# Side-chain swaps in a minibinder against an NADH:ubiquinone oxidoreductase subunit

This site asks a binder to cover greasy side chains while satisfying the polar groups that lie among them. The target, the 27 kD subunit of NADH:ubiquinone oxidoreductase from Anaerolineaceae, presents aromatic rings, aliphatic groups, carboxylates and exposed backbone across helices, strands and loops.

Target sequence: MVNDYKTLIESLPGATSLAQRRDGWWMTAPDLDVLEMARKMKEWKARFSTMTGAMISENETAVIYHFCLDCQAYNLKVYTKGNSLPSISNILPAADWIEREIQDLYRVQFKDHPHPERLIRSLQTEPGLFREPGGAAGKSRR

Starting binder, 64 residues: SVIDEMLEKMRKVLKSNSEKILENFLKKYSKKAAKIKDEFDRKIAFHALHQFDYQFKFQNGLIQ

Predicted complex (target, then binder):
């Protein structure tokens, strides 16, 4: 029996419909439950390929999770709230350094990250290298 | 380091909105990144170049 991962992914909390592109399946799901998504990807033994960031506004970043299941690429785009997202690194350790890089580039706060220190160790450079210095997202505390 | 050098310049290239400047930047630093001996630093460098390429194209409406 072959698993229908398209249907399973579309059934995740906060998911939307997957659209097929040349480079695999794509979902834009601003409110996707990323922790439950990561738990299910781990359960399904998906290959975690990487993560990609993109600045949408001063305080909002799109974060795309790239997975492979049954030789199909699944690309799941979510949006930050207050330039923050839960870290998936406690579930999928392969995300650890990638989340730290996105933090360094975009000032995204990954909540409960197991190793939140800077990945890129330029002492003179603030986090958010792609953003203007001193952005509000780097100063938020919750 | 190669990582520090390219990151220092990336913000200016993003503000230029020039595909030609982007292409030249990516060519130059892909060659430099390929010569990084430490495997983890090389991985970081290439991933940062990937993020940079994606960000430029996204903000200019070239990709979704």
């Amino acid at each position: 029996m072959v698993n229908d991962y398209k249907t399973l992914i579309e059934s995740l909390p906060g998911a939307t419909s997957l659209a097929q592109r040349r480079d695999g399946w794509w979902m834009t799901a601003p409110d996707l439950d990323v922790l439950e998504m990561a738990r299910k990807m781990k359960e399904w033994k998906a290959r975690f390929s990487t993560m990609t960031g993109a600045m949408i506004s001063e305080n909002e970043t799109a974060v795309i999770y790239h997975f492979c299941l049954d030789c199909q690429a699944y690309n799941l785009k979510v949006y930050t709230k207050g330039n923050s997202l839960p870290s998936i690194s406690n579930i999928l350790p392969a995300a650890d350094w990638i989340e730290r890089e996105i933090q360094d580039l975009y000032r995204v706060q990954f909540k409960d990250h197991p190793h939140p220190e800077r990945l890129i160790r330029s002492l003179q450079t603030e986090p958010g290298l792609f953003r203007e210095p001193g952005g509000a997202a780097g100063k938020s505390r919750r | 380091s190669v990582i520090d050098e390219m990151l220092e310049k990336m913000r200016k290239v993003l503000k230029s909105n020039s595909e030609k400047i982007l292409e030249n930047f990516l060519k130059k630093y892909s060659k430099k990144a390929a010569k990084i001996k430490d495997e983890f630093d090389r991985k970081i460098a290439f991933h940062a170049l990937h993020q940079f390429d994606y960000q430029f194209k996204f903000q200019n409406g070239l990709i979704q």

All structures and binding outcomes here come from computation, and none from measurement.

In the starting model, binder helix 1 lies along the target loop that carries Leu129, Phe130 and Glu132. Binder helix 3 crosses the target's helical residues Trp97, Glu101, Leu105 and Tyr106 and its strand from Thr50 to Met55. Each mutant is made from the incumbent, the best design so far, and compared with it. Swaps carry forward only when a mutant becomes the incumbent.

## Met10→Glu and Lys15→Asp

Together, Met10→Glu and Lys15→Asp are strongly disfavored by the calculation. In the incumbent, Met10 rests against target Phe130 and Lys15 forms a salt bridge with target Glu132. The mutant cannot be placed reliably. A charge beside the ring and an acid facing another acid are both plausible costs, but their shares are unknown.

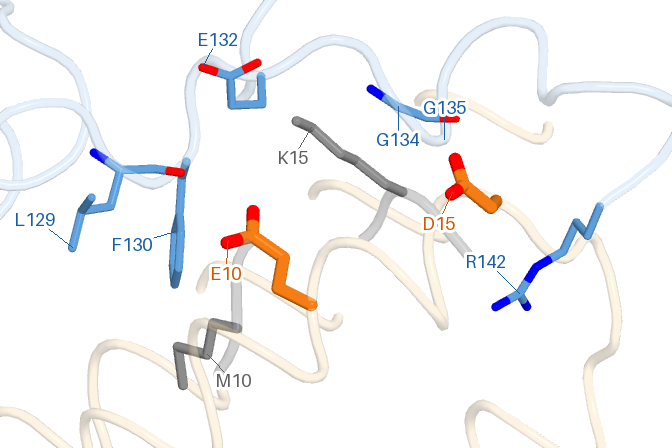
Met10→Glu and Lys15→Asp, with old side chains in gray, new ones in orange, and target residues including Leu129, Phe130 and Glu132 in blue. The close-ups each come from a single predicted structure, whose polar contacts are dashed; only those that persist from model to model count as bonds in the text.

## Leu7→Met and Phe58→His

With Leu7→Met and Phe58→His, predicted binding stays about the same. On helix 1, methionine keeps target Leu129 and trades Ile120 for Leu105 and Leu123. On helix 3, histidine meets target Ala54 as phenylalanine does. Comparable packing may explain the tie.

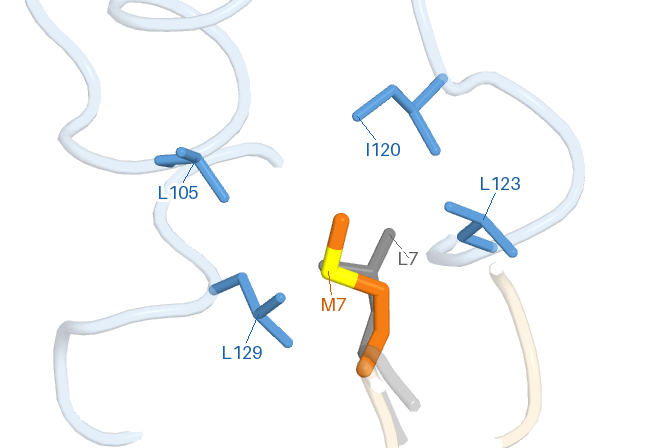
Leu7→Met with target Leu105, Ile120, Leu123 and Leu129.

## Phe52→Tyr and Tyr54→Phe

The modelled interaction gets weaker with Phe52→Tyr and Tyr54→Phe. In the incumbent's helix 3, Phe52 touches target Phe130, while Tyr54 covers target Thr52, Ala54 and Ile64. One ring gains a hydroxyl and the other loses one. With no trustworthy structure for the mutant, neither change can be singled out.

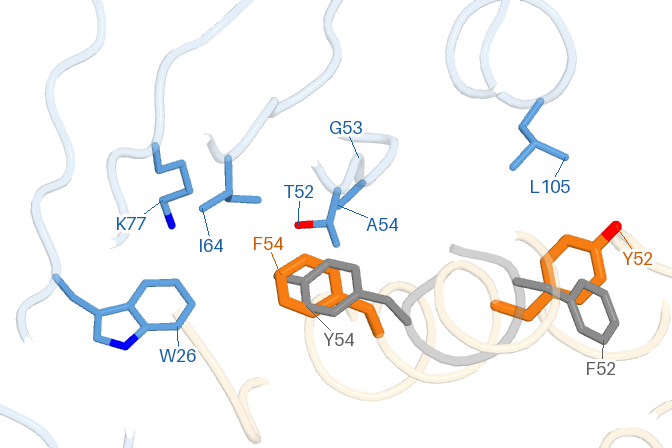
Phe52→Tyr and Tyr54→Phe with target residues including Thr52, Ala54, Ile64 and Leu105.

## Gln55→Phe

Gln55→Phe is predicted to impair binding. This helix 3 glutamine lies against target Ala54, Met55 and Phe130, and hydrogen-bonds to Tyr106 and the Met55 backbone. A rigid phenyl ring cannot make those bonds and may fit the space poorly, although the mutant's placement is uncertain.

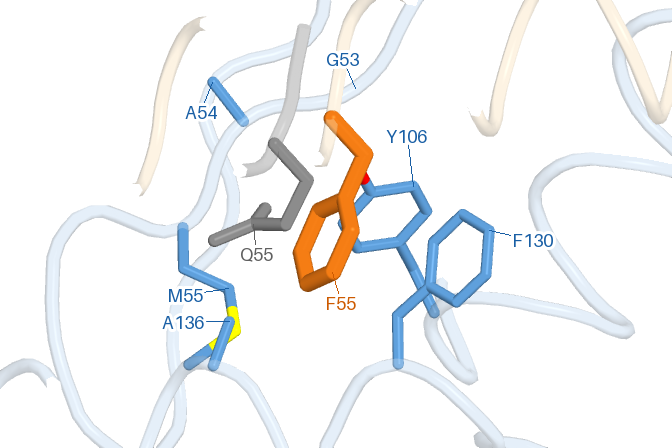
Gln55→Phe with target Ala54, Met55, Tyr106 and Phe130.

## Leu7→Val and Tyr54→Val

The calculation is about neutral on Leu7→Val with Tyr54→Val. Val7 keeps target Leu129 but loses Ile120. Val54 gives up the tyrosine's packing on the target strands and only grazes Gly53. The contacts do not explain why this loss costs so little.

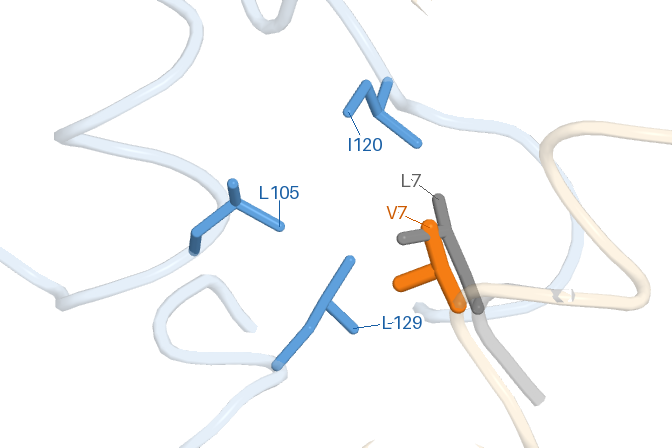
Leu7→Val with target Leu105, Ile120 and Leu129.

## Ile44→Leu

Ile44→Leu leaves the modelled interaction essentially unchanged. This helix 3 side chain stays on target Leu119 and shifts from Ile120 to Trp97, apparently an even exchange of nonpolar surface.

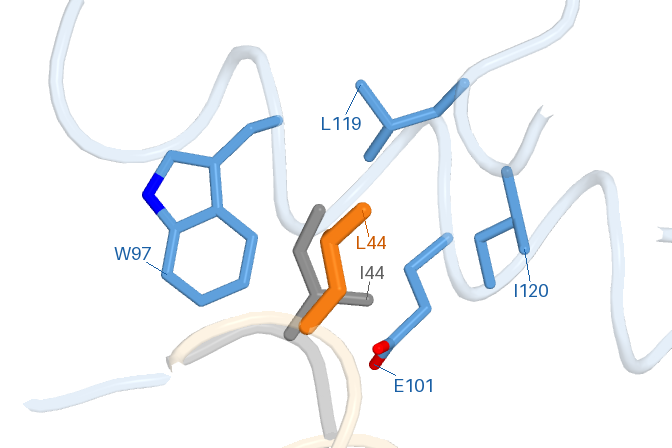
Ile44→Leu with target Trp97, Leu119 and Ile120.

## Tyr54→Val

On its own, Tyr54→Val is disfavored by the calculation. No dependable bound structure emerges, but valine is probably too short to cover target Thr52, Ala54 and Ile64. That cannot be the whole reason, since the same swap is tolerated alongside Leu7→Val.

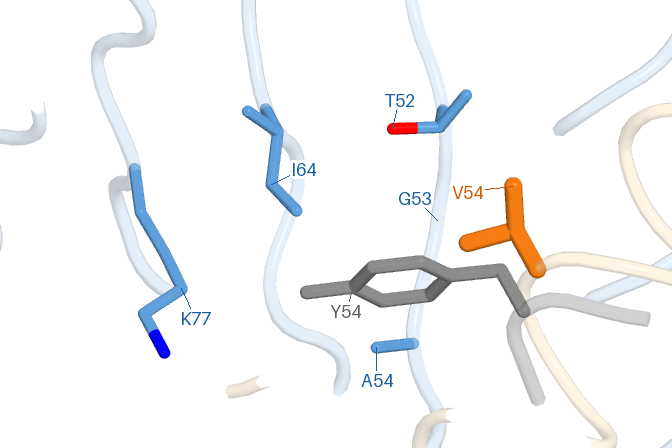
Tyr54→Val with target Thr52, Ala54 and Ile64.

## Gln55→Met

Predicted binding holds steady with Gln55→Met. The binder's methionine loses the glutamine's hydrogen bonds but nestles against target Met55, Tyr106 and Phe130, and binder His47 gains contact with target Ile98. A flexible chain may recover through packing what it loses in polar bonds, as phenylalanine seemingly cannot.

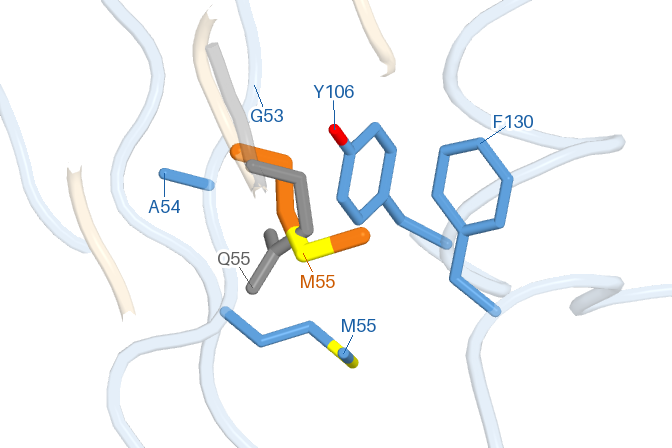
Binder Gln55→Met with target Met55, Tyr106 and Phe130.

## Phe52→Leu

Phe52→Leu is predicted to improve binding greatly, and this mutant becomes the incumbent. Leucine touches target Phe130 just as phenylalanine does, and neighboring binder Gln51 now reaches that ring too. The smaller side chain may let helix 3 settle more comfortably, though the contacts change little for so large a gain.

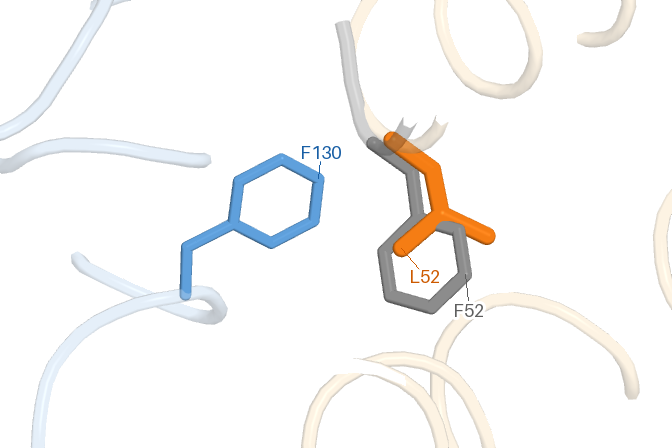
Phe52→Leu with target Phe130.

## Ile3→Leu

Ile3→Leu makes no appreciable difference to predicted binding. Near the start of helix 1, Ile3 only brushes target Ile120, and leucine finds no lasting partner. Binder Leu7 and Ile44 lose touch with target Leu123 and Ile120, respectively, at no evident cost.

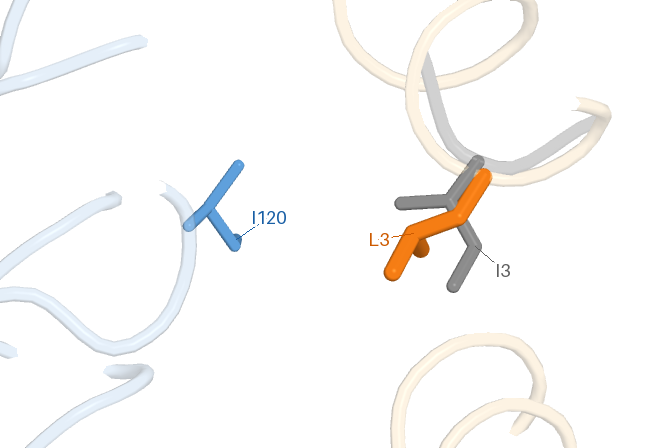
Ile3→Leu with target Ile120.

## Asp41→Ala and Gln55→Glu

The modelled interaction gets stronger with Asp41→Ala and Gln55→Glu, and both swaps carry forward. Position 41, on helix 3, has no persistent target contact before or after. Glu55 keeps the hydrogen bonds to target Tyr106 and the Met55 backbone, and adds packing against Tyr106. The backbone of binder Ala48 also picks up a hydrogen bond to target Glu101. A carboxylate at 55 may be a better acceptor than an amide, but this mutant alone cannot divide the credit.

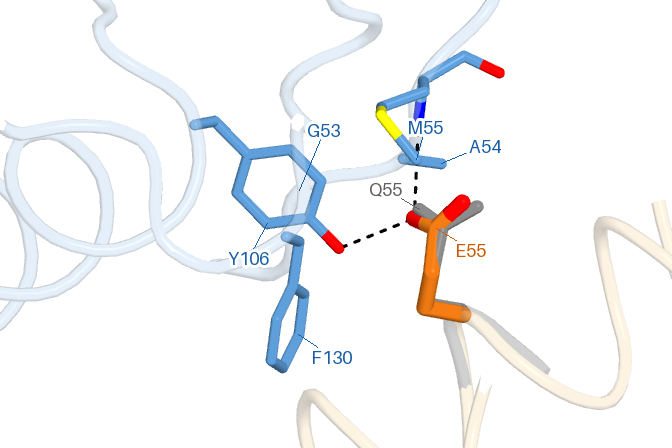
Gln55→Glu with target Met55, Tyr106 and Phe130.

## Leu7→Ile and Glu55→Met

The pair Leu7→Ile and Glu55→Met is disfavored by the calculation. Ile7 withdraws from target Ile120, Leu123 and Leu129 and merely skims Leu105. Methionine at binder position 55 still packs but makes none of the glutamate's hydrogen bonds. Polar contacts along helix 3 also rearrange, with Gln51 gaining bonds while His47 and His50 lose them. Either swap could be responsible.

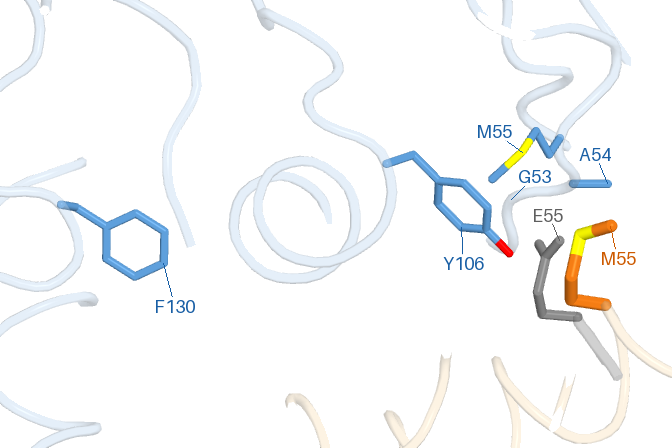
Binder Glu55→Met with target Ala54, Met55 and Tyr106.

## Lys43→Glu

With Lys43→Glu, the modelled interaction is about as strong as before. The helix 3 lysine leans on target Trp97, which glutamate hardly reaches, while binder Gln51 gains packing on target Gly53 and Tyr106. The tolerated reversal suggests that positive charge matters little here.

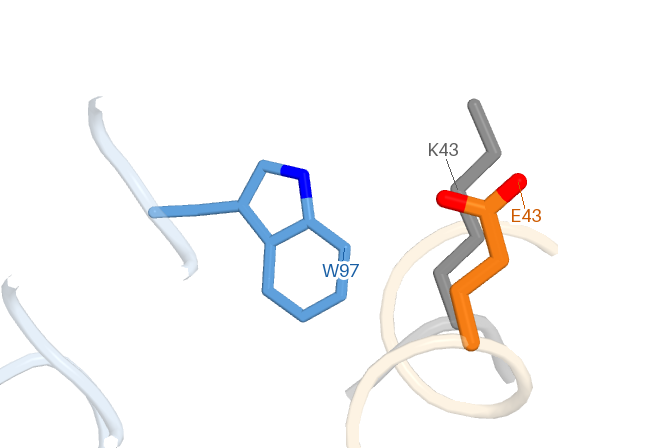
Lys43→Glu with target Trp97.

## Glu55→Gln

The reversion Glu55→Gln is predicted to impair binding. Glutamine keeps the same hydrogen-bond partners but loses packing on target Tyr106. Farther off, binder Asp4 loses a hydrogen bond to target Ser122, and Leu7 leaves target Leu123. Because Ala41 stays in place, this mutant isolates a contribution from glutamate, perhaps through stronger, charge-assisted hydrogen bonds.

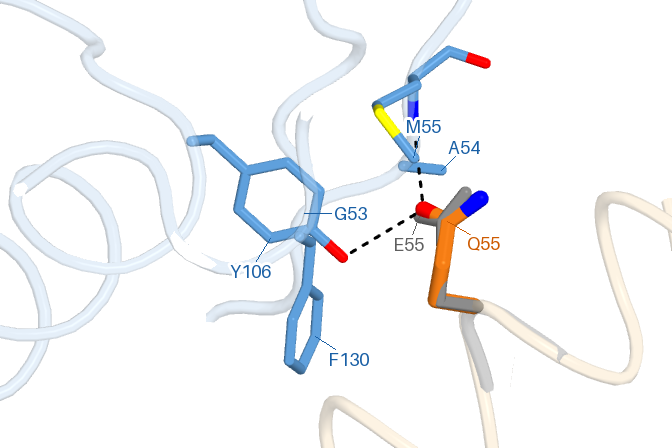
Glu55→Gln with target Met55, Tyr106 and Phe130.

## Arg11→Gln and Glu55→Asp

Arg11→Gln with Glu55→Asp makes the modelled interaction much weaker. From helix 1, Arg11 hydrogen-bonds to the backbone of target Leu129 and Arg131. Glutamine holds no stable contact there, and the salt bridge from binder Lys15 to target Glu132 also disappears. Asp55 retains the glutamate's hydrogen bonds but loses packing on target Met55 and Phe130. Both swaps shorten a side chain, so lost reach could matter at either position.

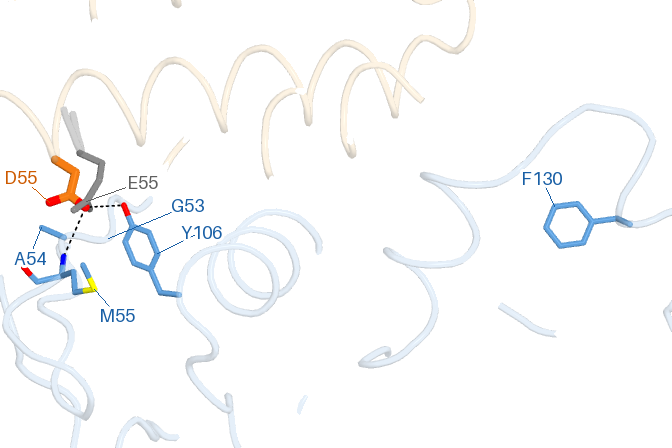
Glu55→Asp with target Ala54, Met55, Tyr106 and Phe130.

## Ala48→Leu

Ala48→Leu is favored by the calculation and joins the incumbent. Alanine, in the middle of the helix 3 contact face, offers only a backbone hydrogen bond to target Glu101. Leucine instead packs against Glu101, Leu105 and Ile120, probably filling space that a methyl group leaves empty. Target Leu129 changes partners from binder Leu7 to Met10, and binder Gln51 leaves target Phe130.

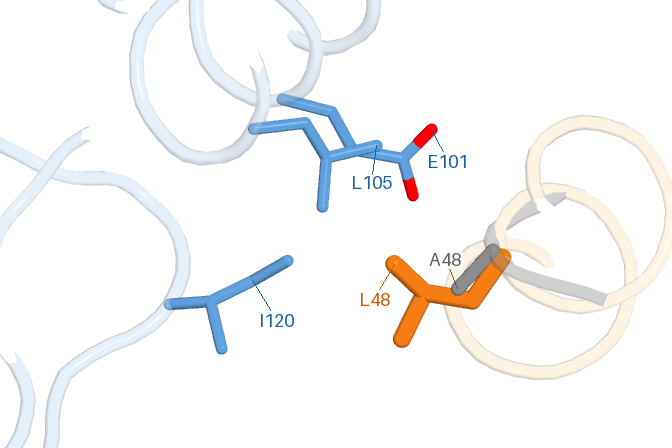
Ala48→Leu with target Glu101, Leu105 and Ile120.

## Leu48→Ser

Leu48→Ser is predicted to impair binding severely. Serine hydrogen-bonds to target Glu101 through both backbone and side chain, but the leucine's packing is gone, as is the bond from binder His50 to target Thr52. New polar bonds seem a poor substitute for nonpolar bulk beside target Leu105 and Ile120.

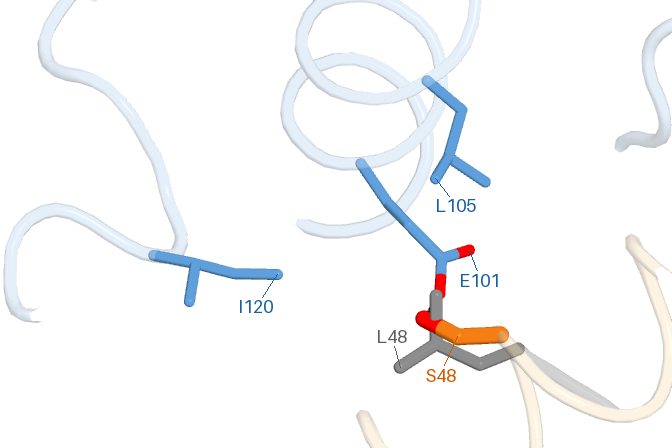
Leu48→Ser with target Glu101, Leu105 and Ile120.

## Phe40→Tyr and Leu48→Val

The calculation strongly disfavors Phe40→Tyr with Leu48→Val. On helix 3, Tyr40 keeps target Trp97 but loses Leu119. Val48 contacts target Glu101 and falls short of Leu105 and Ile120. This fits a need for reach at position 48, though the added hydroxyl at 40 may also contribute.

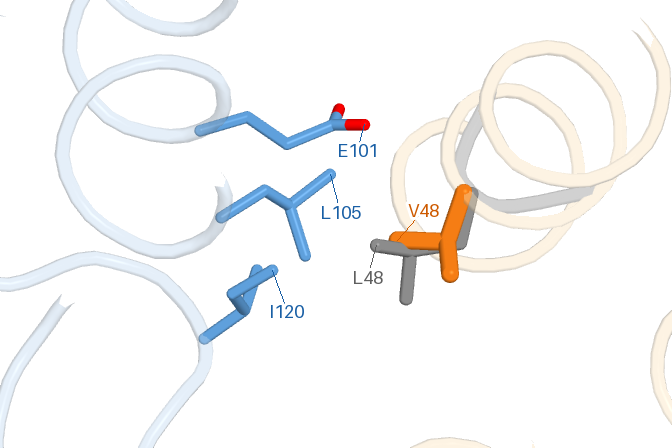
Leu48→Val with target Glu101, Leu105 and Ile120.

## Asp41→Ala, Ala48→Leu, Phe52→Leu and Gln55→Glu together

The best design overall carries Asp41→Ala, Ala48→Leu, Phe52→Leu and Gln55→Glu. It is predicted to bind far better than the starting binder, and its interface is modelled with confidence.

Final sequence: SVIDEMLEKMRKVLKSNSEKILENFLKKYSKKAAKIKDEFARKIAFHLLHQLDYEFKFQNGLIQ

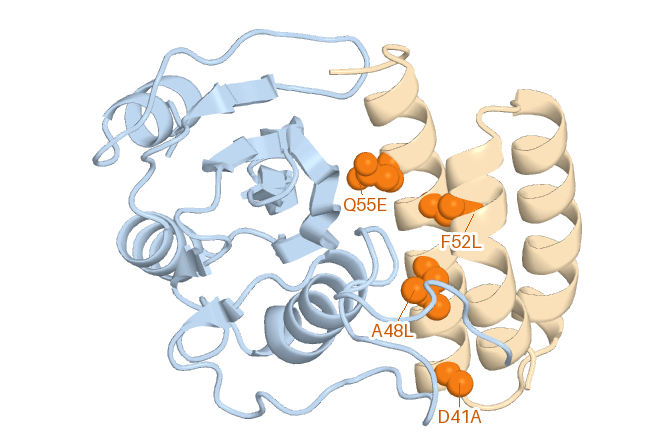
The whole final complex, with the target in pale blue, the binder in pale orange and the side chains that differ from the start as orange spheres.

## What this target wants from a binder

The predictions favor a helix 3 with leucine at 48, long enough to reach target Leu105 and Ile120, and leucine over phenylalanine at 52, beside target Phe130. At 55 they favor glutamate, which combines packing with hydrogen bonds to target Tyr106 and the Met55 backbone.

Around this core, the models retain binder Phe40 and Ile44 on target Trp97 and Leu119, and binder Tyr54 on the strands. Binder His47, His50 and Gln51 supply hydrogen bonds along the target strand, though no swap tests them. Helix 1 holds the target loop through nonpolar Met10 and Leu14 and basic Arg11 and Lys15, with the evidence for positions 10, 11 and 15 coming only from paired swaps.

The predictions disfavor a small side chain at 48, phenylalanine at 55 and, as a lone swap, valine at 54. They also disfavor the pairs that put acids at 10 and 15 or shorten 11 and 55. Binder positions 3, 7, 43, 44 and 58 each tolerate some change, with no predicted gain.